# An antibody Fv against the carrier domain of phthioceranic/hydroxyphthioceranic acid synthase

The target, a carrier domain from Mycobacterium bovis: DEWPARLRQLVAEQVSLILRRTVDPDRPLPEYGLDSLGALELRTRIETETGIRLAPKNVSATVRGLADHLYEQLAPDDAPAAALSSQ

The starting Fv: VH: EVQLVESGGGLVKPGGSLRLSCAASGFPLNPGLMHWVRQAPGKGLEWVSSIVLTFGRSYYADSVKGRFTISRDNSGNSLFLQMNSLRVEDTAVYYCARLPSPRPSPDDRELNHNWGQGTLVTVSS VL: QSVLTQTPSASGTPGQRVTISCSGSRSILREMEVYWFQQFPGAAPQLLIYRDDKRLSGVPARFSGSKSDTSASLAISGLRSEDEAHYYCAATGSNLIRFVFGGGTKVTVL

Backbone model:
Amino acid sequence: DEWPARLRQLVAEQVSLILRRTVDPDRPLPEYGLDSLGALELRTRIETETGIRLAPKNVSATVRGLADHLYEQLAPDDAPAAALSSQ
Amino acid sequence: EVQLVESGGGLVKPGGSLRLSCAASGFPLNPGLMHWVRQAPGKGLEWVSSIVLTFGRSYYADSVKGRFTISRDNSGNSLFLQMNSLRVEDTAVYYCARLPSPRPSPDDRELNHNWGQGTLVTVSS
Amino acid sequence: QSVLTQTPSASGTPGQRVTISCSGSRSILREMEVYWFQQFPGAAPQLLIYRDDKRLSGVPARFSGSKSDTSASLAISGLRSEDEAHYYCAATGSNLIRFVFGGGTKVTVL
């Protein structure tokens, strides 16, 4: 399944556009200087690129964490019904 | 200026197939989130299918899973619904829609929301 | 079978307040966002209320939404003849990918 890598690449690309550099996917984004305005811009870019909504509190501190969150939101149709209530 | 126009509805016998189209104008479908919703005559609304167009990731109601396929054309601005193994209970007006879909903004106060006029599918012997 | 249950009809005279209810399980209503649609005869539905209680731009202030753990409500204050329509609640997760609709409520203006 190539989905986790595709989402990680998408998130990394959007982060690189904001911070103007490549980042370690496991290092917290605030350590690179991402402040609250940058986090809002990142959320907006991700929503624009994916077509799905992110709640403000769901922006993760790392590229990997945010990509994992997006993967869970895009879960296949065979996910349990109780799990679908979380999104 | 935004418009969604469905076509391809008609009369079909049970077990048959039909392909619905939804032509979008005034906005690009991709990236985006699109839905099909149906309404049987005299009945309420039923969500049928959605697609996250950036990834081609599709989702279906249990009632149509395995029989219907949502897709897009690769070079145009159209959405499709392929309907196979049709049943009498699939008789409905079918709408394509932004039901809604996200319209990213700092305060999250707006959404994209648009419906087509619908196209009638009648499944009858 | 719908997981959201609406009363099938409601009525009032011009100027009255009409409330439409939409009942569902606590897990659905606590975890999901409620949306309200208006549909006039022969027309496609239109969105009125999003994320439980927020009006779309252009929707009159007399329309209001609210939600509790087990139900959602759409209220129409100052009922007008042009409010006669079917109203549907729907629930969805915050990503808007999957929706479930209630059965609809026909509002009649007497």

The site spans target helix residues W3, R6, L7 and L10, the stretch from E47 to R53, and Q73 to D77. Binder residues are marked VH or VL and numbered sequentially along each chain; unmarked residues are the target's. No experiment stands behind these structures or outcomes; all are predictions.

Each variant is built on the incumbent, the best design so far, and its substitutions carry forward only if it takes that place.

## CDR-H2 and the surrounding loops

Do VH G32R and VH R57H together help or harm predicted binding? They harm it. VH G32 grazes T50 and G51, while VH R57 lies against W3 and P76 and hydrogen-bonds to the L74 backbone. The variant cannot be placed reliably. Arginine may crowd the glycine's spot, or histidine may fall short of L74.

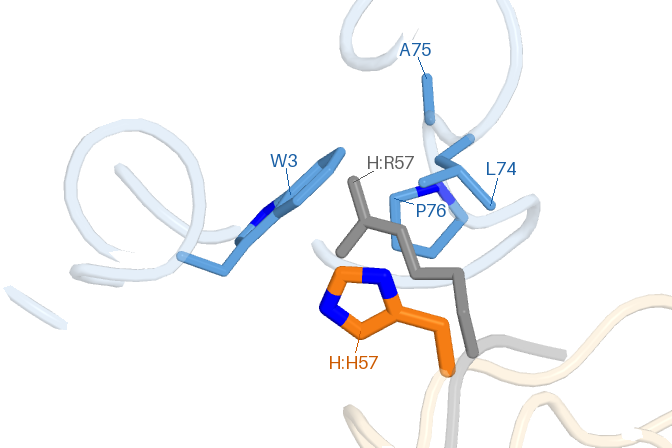
VH R57H beside target W3, L74 and P76, with the old side chain gray, the new one orange and the target blue. In every panel, a dashed line is a polar contact in that particular model; only those that persist from model to model count as bonds in the text.

Are VH R57W, VH Y59N and VL N95Q tolerated without loss of predicted affinity? No, affinity is lost. The original VH residues hydrogen-bond to the L74 backbone, and VL N95 to that of Q73. The new binding mode is uncertain. Backbone bonds need exact reach, which any of these substitutions could upset.

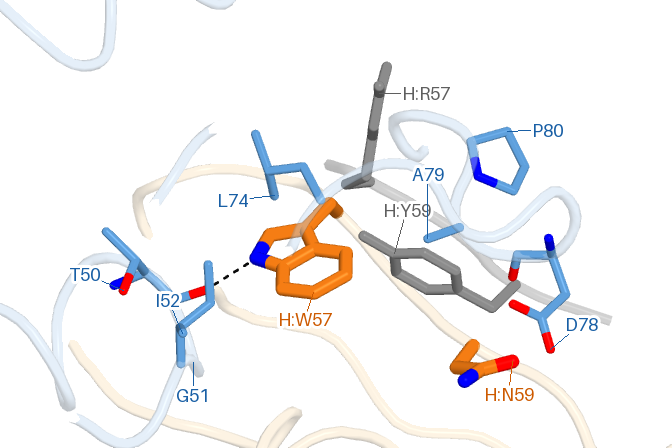
VH R57W and VH Y59N with target I52, L74 and D78.

Is the variant with VH S105T, VL G93S and VL R98K a stronger predicted binder than the incumbent? No, about equivalent. VH 105 trades a glancing contact with R43 for one with T44, and VL 93 stays unengaged. The VL R98 salt bridge to D77 fades to a brush, and the VH R57 bond to L74 and VH P104 packing on T48 disappear. The contacts do not explain why this costs so little.

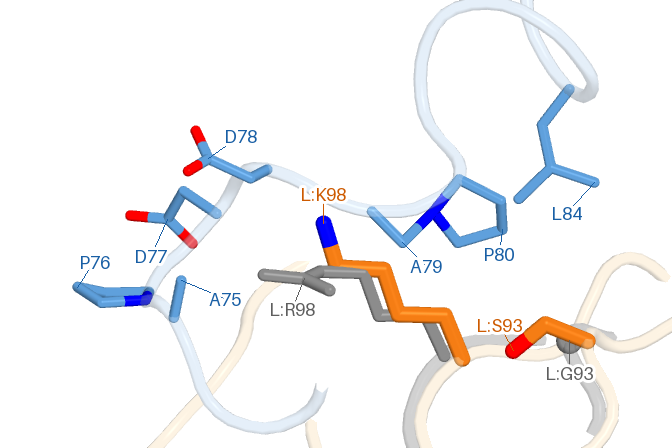
VL R98K and VL G93S with target P76, D77 and D78.

Is predicted binding gained or reduced with VH F55Y? Greatly reduced. VH F55 nestles among W3, R6, L7, L10, T50 and L74, a largely nonpolar pocket. Tyrosine yields no dependable complex, perhaps because its hydroxyl finds neither room nor a partner there.

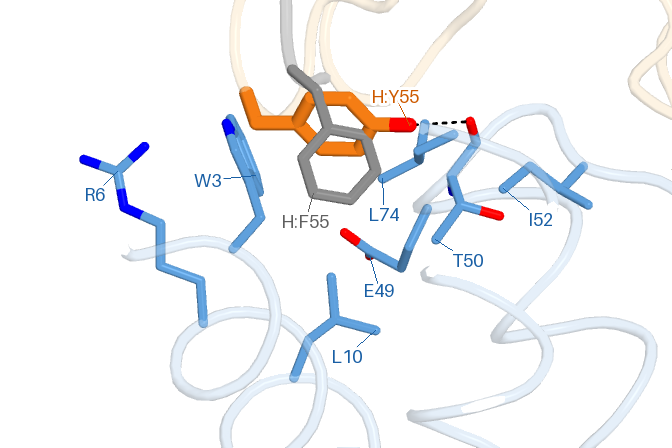
VH F55Y with target W3, R6, L10, T50 and L74.

Do VH V52T and VH P104E loosen the modelled hold on the target? Yes, severely. VH V52 rests on target I52 and L74, and VH P104 on E47 and T48; the variant's position is unresolved. A hydroxyl against nonpolar residues and an acid beside E47 are both plausible causes.

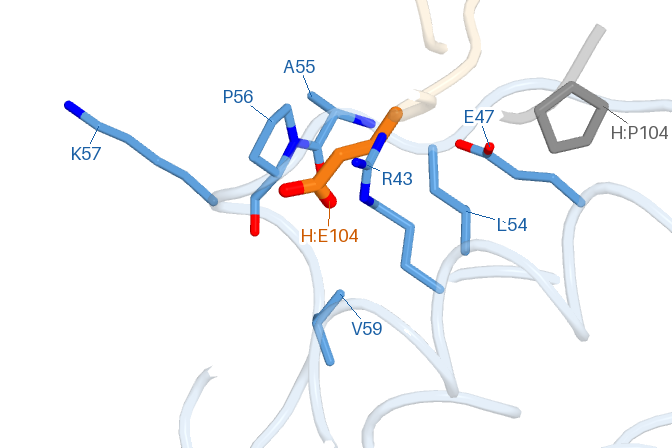
VH P104E laid onto the earlier pose, near target R43 and E47.

## CDR-H1 and the loop at G51

Any predicted binding penalty from VH L33I? None, and no bonus either. Both isomers only skim G51, so their branching probably matters little. VH P104 loses its packing on T48 without evident cost.

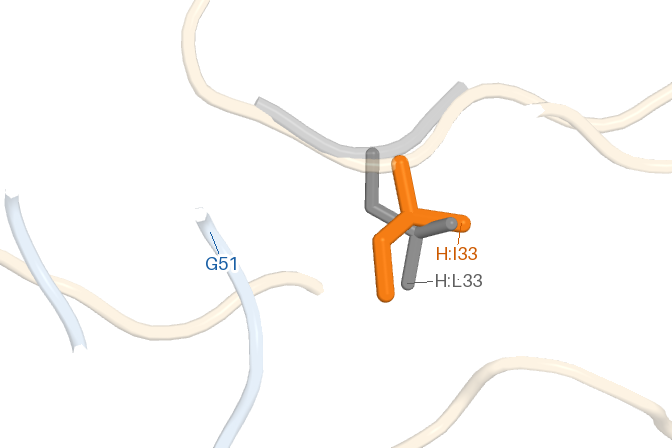
VH L33I beside target G51.

Do VH L33F and VL M32V help or harm predicted binding? Neither, really. The larger VH F33 reaches T48 and G51, and the previously idle VL 32 meets R53. The binder shifts: VH P31 gains T48 and VH R57 packs against L74, but VH T54 leaves T50, and VH V52 exchanges target I52 and L74 for T50. Gains and losses seem to cancel.

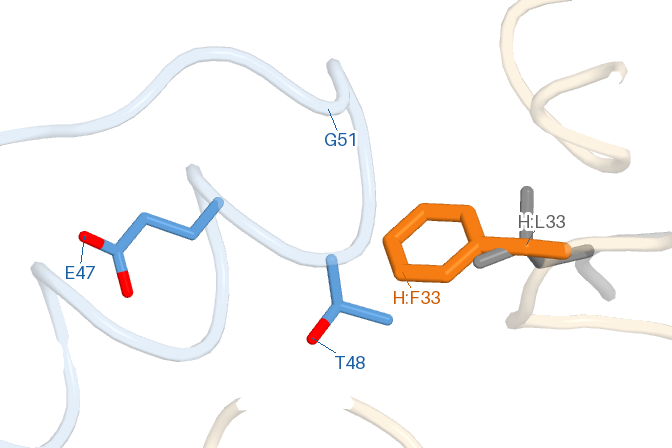
VH L33F with target E47, T48 and G51, the old binder laid onto the new pose.

Are VH L33V, VH Y59H and VL R51Y tolerated without loss of predicted affinity? No, it falls. VH L33 skims G51, VH Y59 both packs and hydrogen-bonds at L74, and VL R51 lies against R53 despite their like charges. No trustworthy arrangement emerges. Shortening the tyrosine's reach may outweigh any relief from repulsion, though its effect is not isolated.

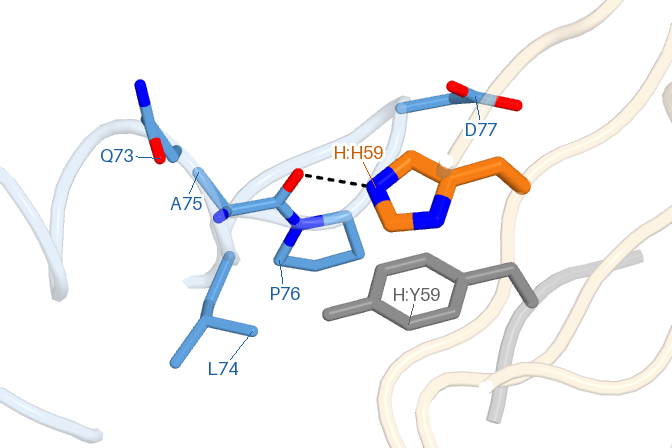
VH Y59H with target Q73, L74 and A75.

## The rim of the site

Is the VL S94D variant a stronger predicted binder than the incumbent? No, weaker. VL S94, in CDR-L3, hydrogen-bonds to R53 through its backbone. An acid near arginine sounds attractive, yet the docking becomes uncertain. Aspartate may disturb the loop shape that presents this bond.

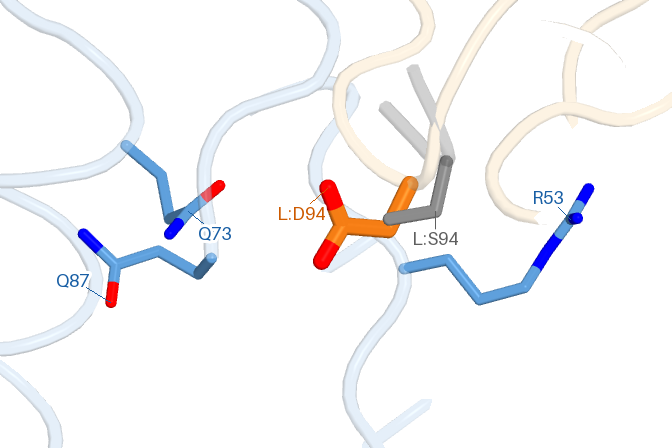
VL S94D with target R53, Q73 and Q87.

Is predicted binding gained or reduced with VH P106A and VL E31L? Reduced. VH P106 only brushes L40 and R43, VL E31 has no lasting contact, and the variant has no well-defined placement. The contacts offer little explanation, although losing proline could loosen CDR-H3.

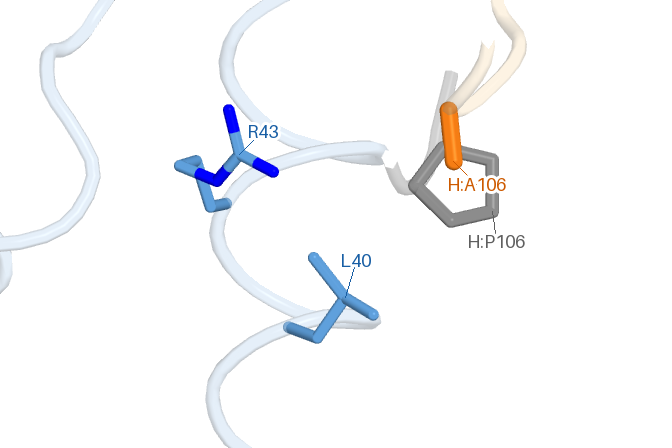
VH P106A laid onto the earlier pose, near target L40 and R43.

## The tip of CDR-H2

Does VH F55D loosen the modelled hold on the target? Yes, drastically. Aspartate replaces the ring lying against W3, L7, L10 and L74, and no convincing complex results. Burying a charge there probably costs more than nearby R6 can repay.

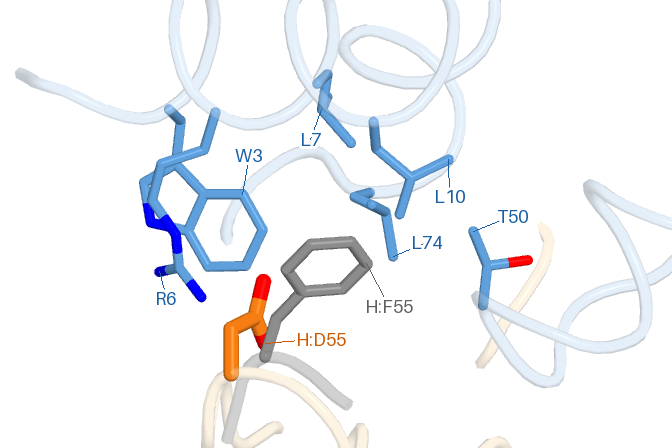
VH F55D laid onto the earlier pose, among target W3, R6, L7, L10 and L74.

Any predicted binding penalty from VH T54V with VL E31D? None; there is a large bonus, and this variant becomes the incumbent. VH V54 keeps threonine's packing on T50 and adds a backbone hydrogen bond to R6. VL 31 has no stable contact before or after. Swapping a hydroxyl for a methyl beside the nonpolar pocket is the likelier cause, but the pair is not tested apart.

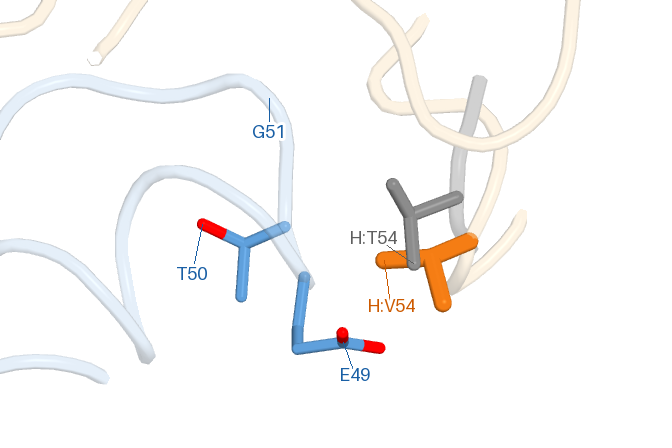
VH T54V with target E49, T50 and G51.

Do VH F55L and VL Y35P help or harm predicted binding? They harm it greatly. Leucine keeps W3 and L7 and bonds to R6 through its backbone, but gives up L10, T50 and L74. VL 35 loses its light touch on R53. As the binder moves, VH V52 and VH P102 leave target I52, and VH P102 also leaves G51. VH R103 gains a salt bridge to E47 but nears positive R43. Leucine's shape or proline's backbone constraint could be responsible.

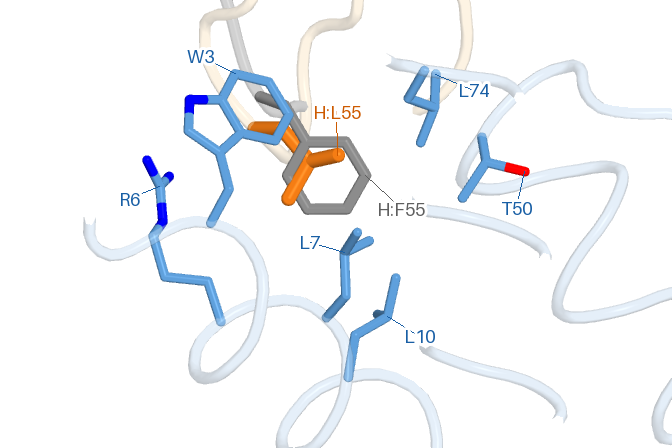
VH F55L with target W3, R6, L7 and L10.

Is VH F55I tolerated without loss of predicted affinity? Yes, and affinity even improves, making this the incumbent. Isoleucine retains only R6 and L7 of the ring's partners. Elsewhere VH G32 forms a backbone-to-backbone hydrogen bond with E49, VH L33 settles on G51, and VH V52 moves from target I52 to T50, while VH Y59 stops packing on L74. A compact, beta-branched side chain may let the neighbouring loops seat better.

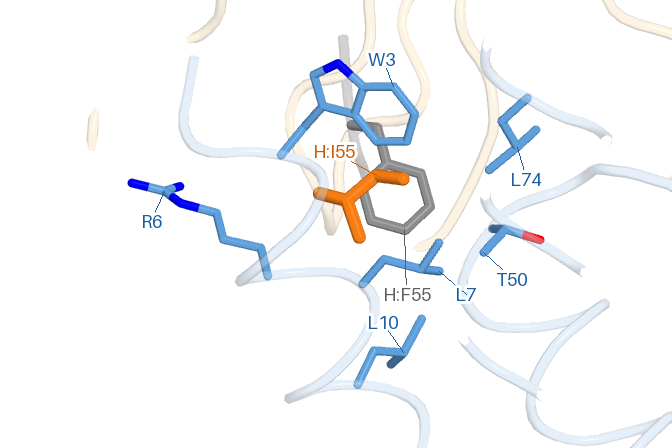
VH F55I with target R6, L7 and L10.

## CDR-H3 and the surface from T48 to R53

Is the variant with VH P31E, VH R103K and VL I97F a stronger predicted binder than the incumbent? No, weaker. VH 31 now sets an acid beside E49, where proline packed. Lysine loses the hydrogen bond and packing that VH R103 makes with T48. VL F97 reaches L74 as well as target I52, but the binder shifts, breaking the VH G32 bond to E49 and the VH V54 contact with T50. Repulsion or the bulkier ring may contribute.

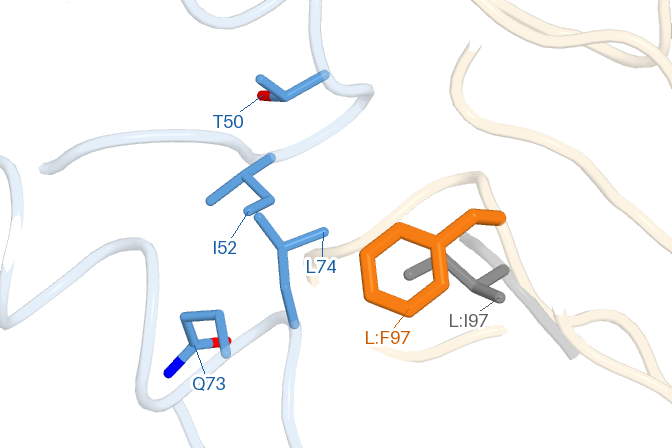
VL I97F with target I52 and L74.

Is predicted binding gained or reduced with VH V52I, VH D108T and VH E110F? Gained, and this becomes the incumbent. VH I52 extends beyond valine's contact with T50 to target I52 and L74. VH 108 and VH 110 stay unengaged, while VL V3 gains L84 and VH R103 stops packing on T48. Fuller nonpolar packing is a reasonable explanation, but removing two acids may also suit this acid-rich target.

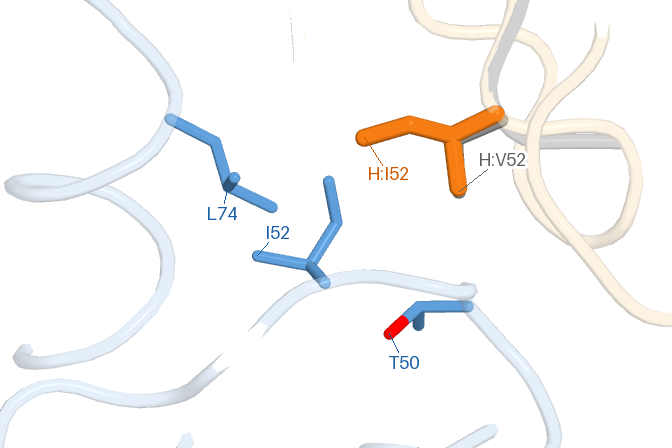
VH V52I with target T50, I52 and L74.

Does VL E33R loosen the modelled hold on the target? Yes, sharply. The CDR-L1 salt bridge to R53 becomes a meeting of positive charges. Repulsion probably drives the accompanying shift, which separates VH G32 from E49, VH I52 from target I52, and VH V54 from T50.

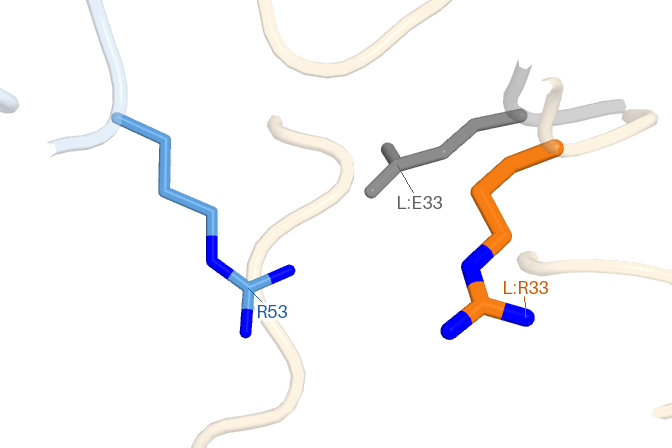
VL E33R beside target R53.

Any predicted binding penalty from VH N112L? None, and no bonus either. Neither side chain at this CDR-H3 position holds a contact with the target, so leucine presumably has nothing to work with. The incumbent stays.

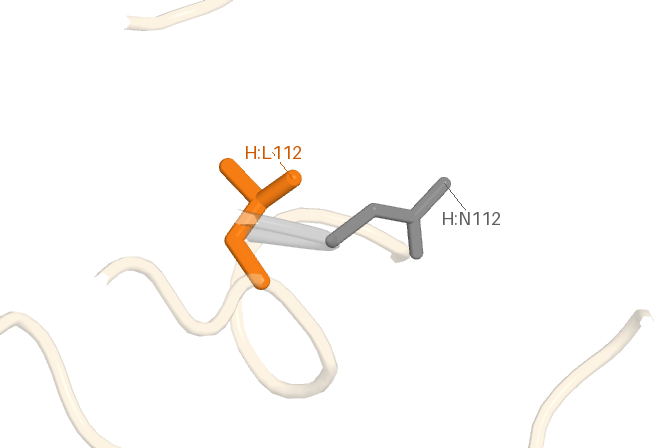
VH N112L, with the old binder laid onto the new pose and no target residue close enough to draw.

## What this target wants

The best design overall: VH: EVQLVESGGGLVKPGGSLRLSCAASGFPLNPGLMHWVRQAPGKGLEWVSSIILVIGRSYYADSVKGRFTISRDNSGNSLFLQMNSLRVEDTAVYYCARLPSPRPSPDTRFLNHNWGQGTLVTVSS VL: QSVLTQTPSASGTPGQRVTISCSGSRSILRDMEVYWFQQFPGAAPQLLIYRDDKRLSGVPARFSGSKSDTSASLAISGLRSEDEAHYYCAATGSNLIRFVFGGGTKVTVL

It carries VH V52I, VH T54V, VH F55I, VH D108T, VH E110F and VL E31D. It is predicted to bind far better than the start, with a confidently modelled interface.

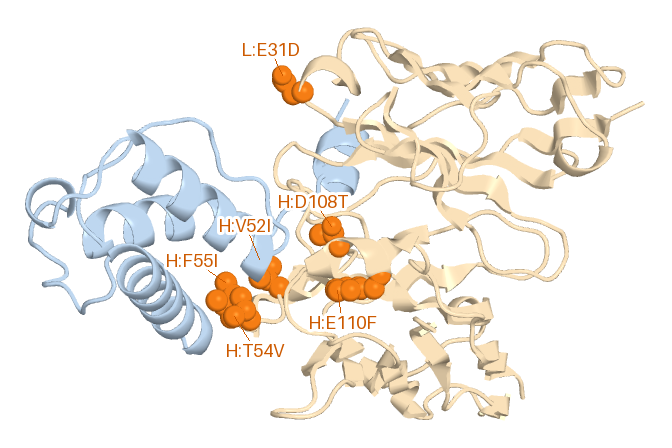
The whole final complex, target pale blue and binder pale orange, with side chains that differ from the start as orange spheres.

The predictions favor a branched, nonpolar CDR-H2: VH I52 against T50, target I52 and L74; VH V54 against L10 and T50; and VH I55 against R6, L7 and L10. They also favor an acid at VL 33 to pair with R53.

Around this core, VH P31 and VH G32 fit against E49, and VH P102 covers G51 to R53. Long hydrogen-bond donors at VH R57 and VH Y59 reach the L74 backbone, with the arginine also pairing with D77. These appear worth keeping, though none is tested alone. VL V3, VL I28, VL M32 and VL V100 add nonpolar packing around L84, while VH 33 and VH 112 allow some variation.

The predictions argue against tyrosine or aspartate at VH 55, aspartate at VL 94 and a positive charge at VL 33. Less certainly, they also disfavor acids facing E47 or E49.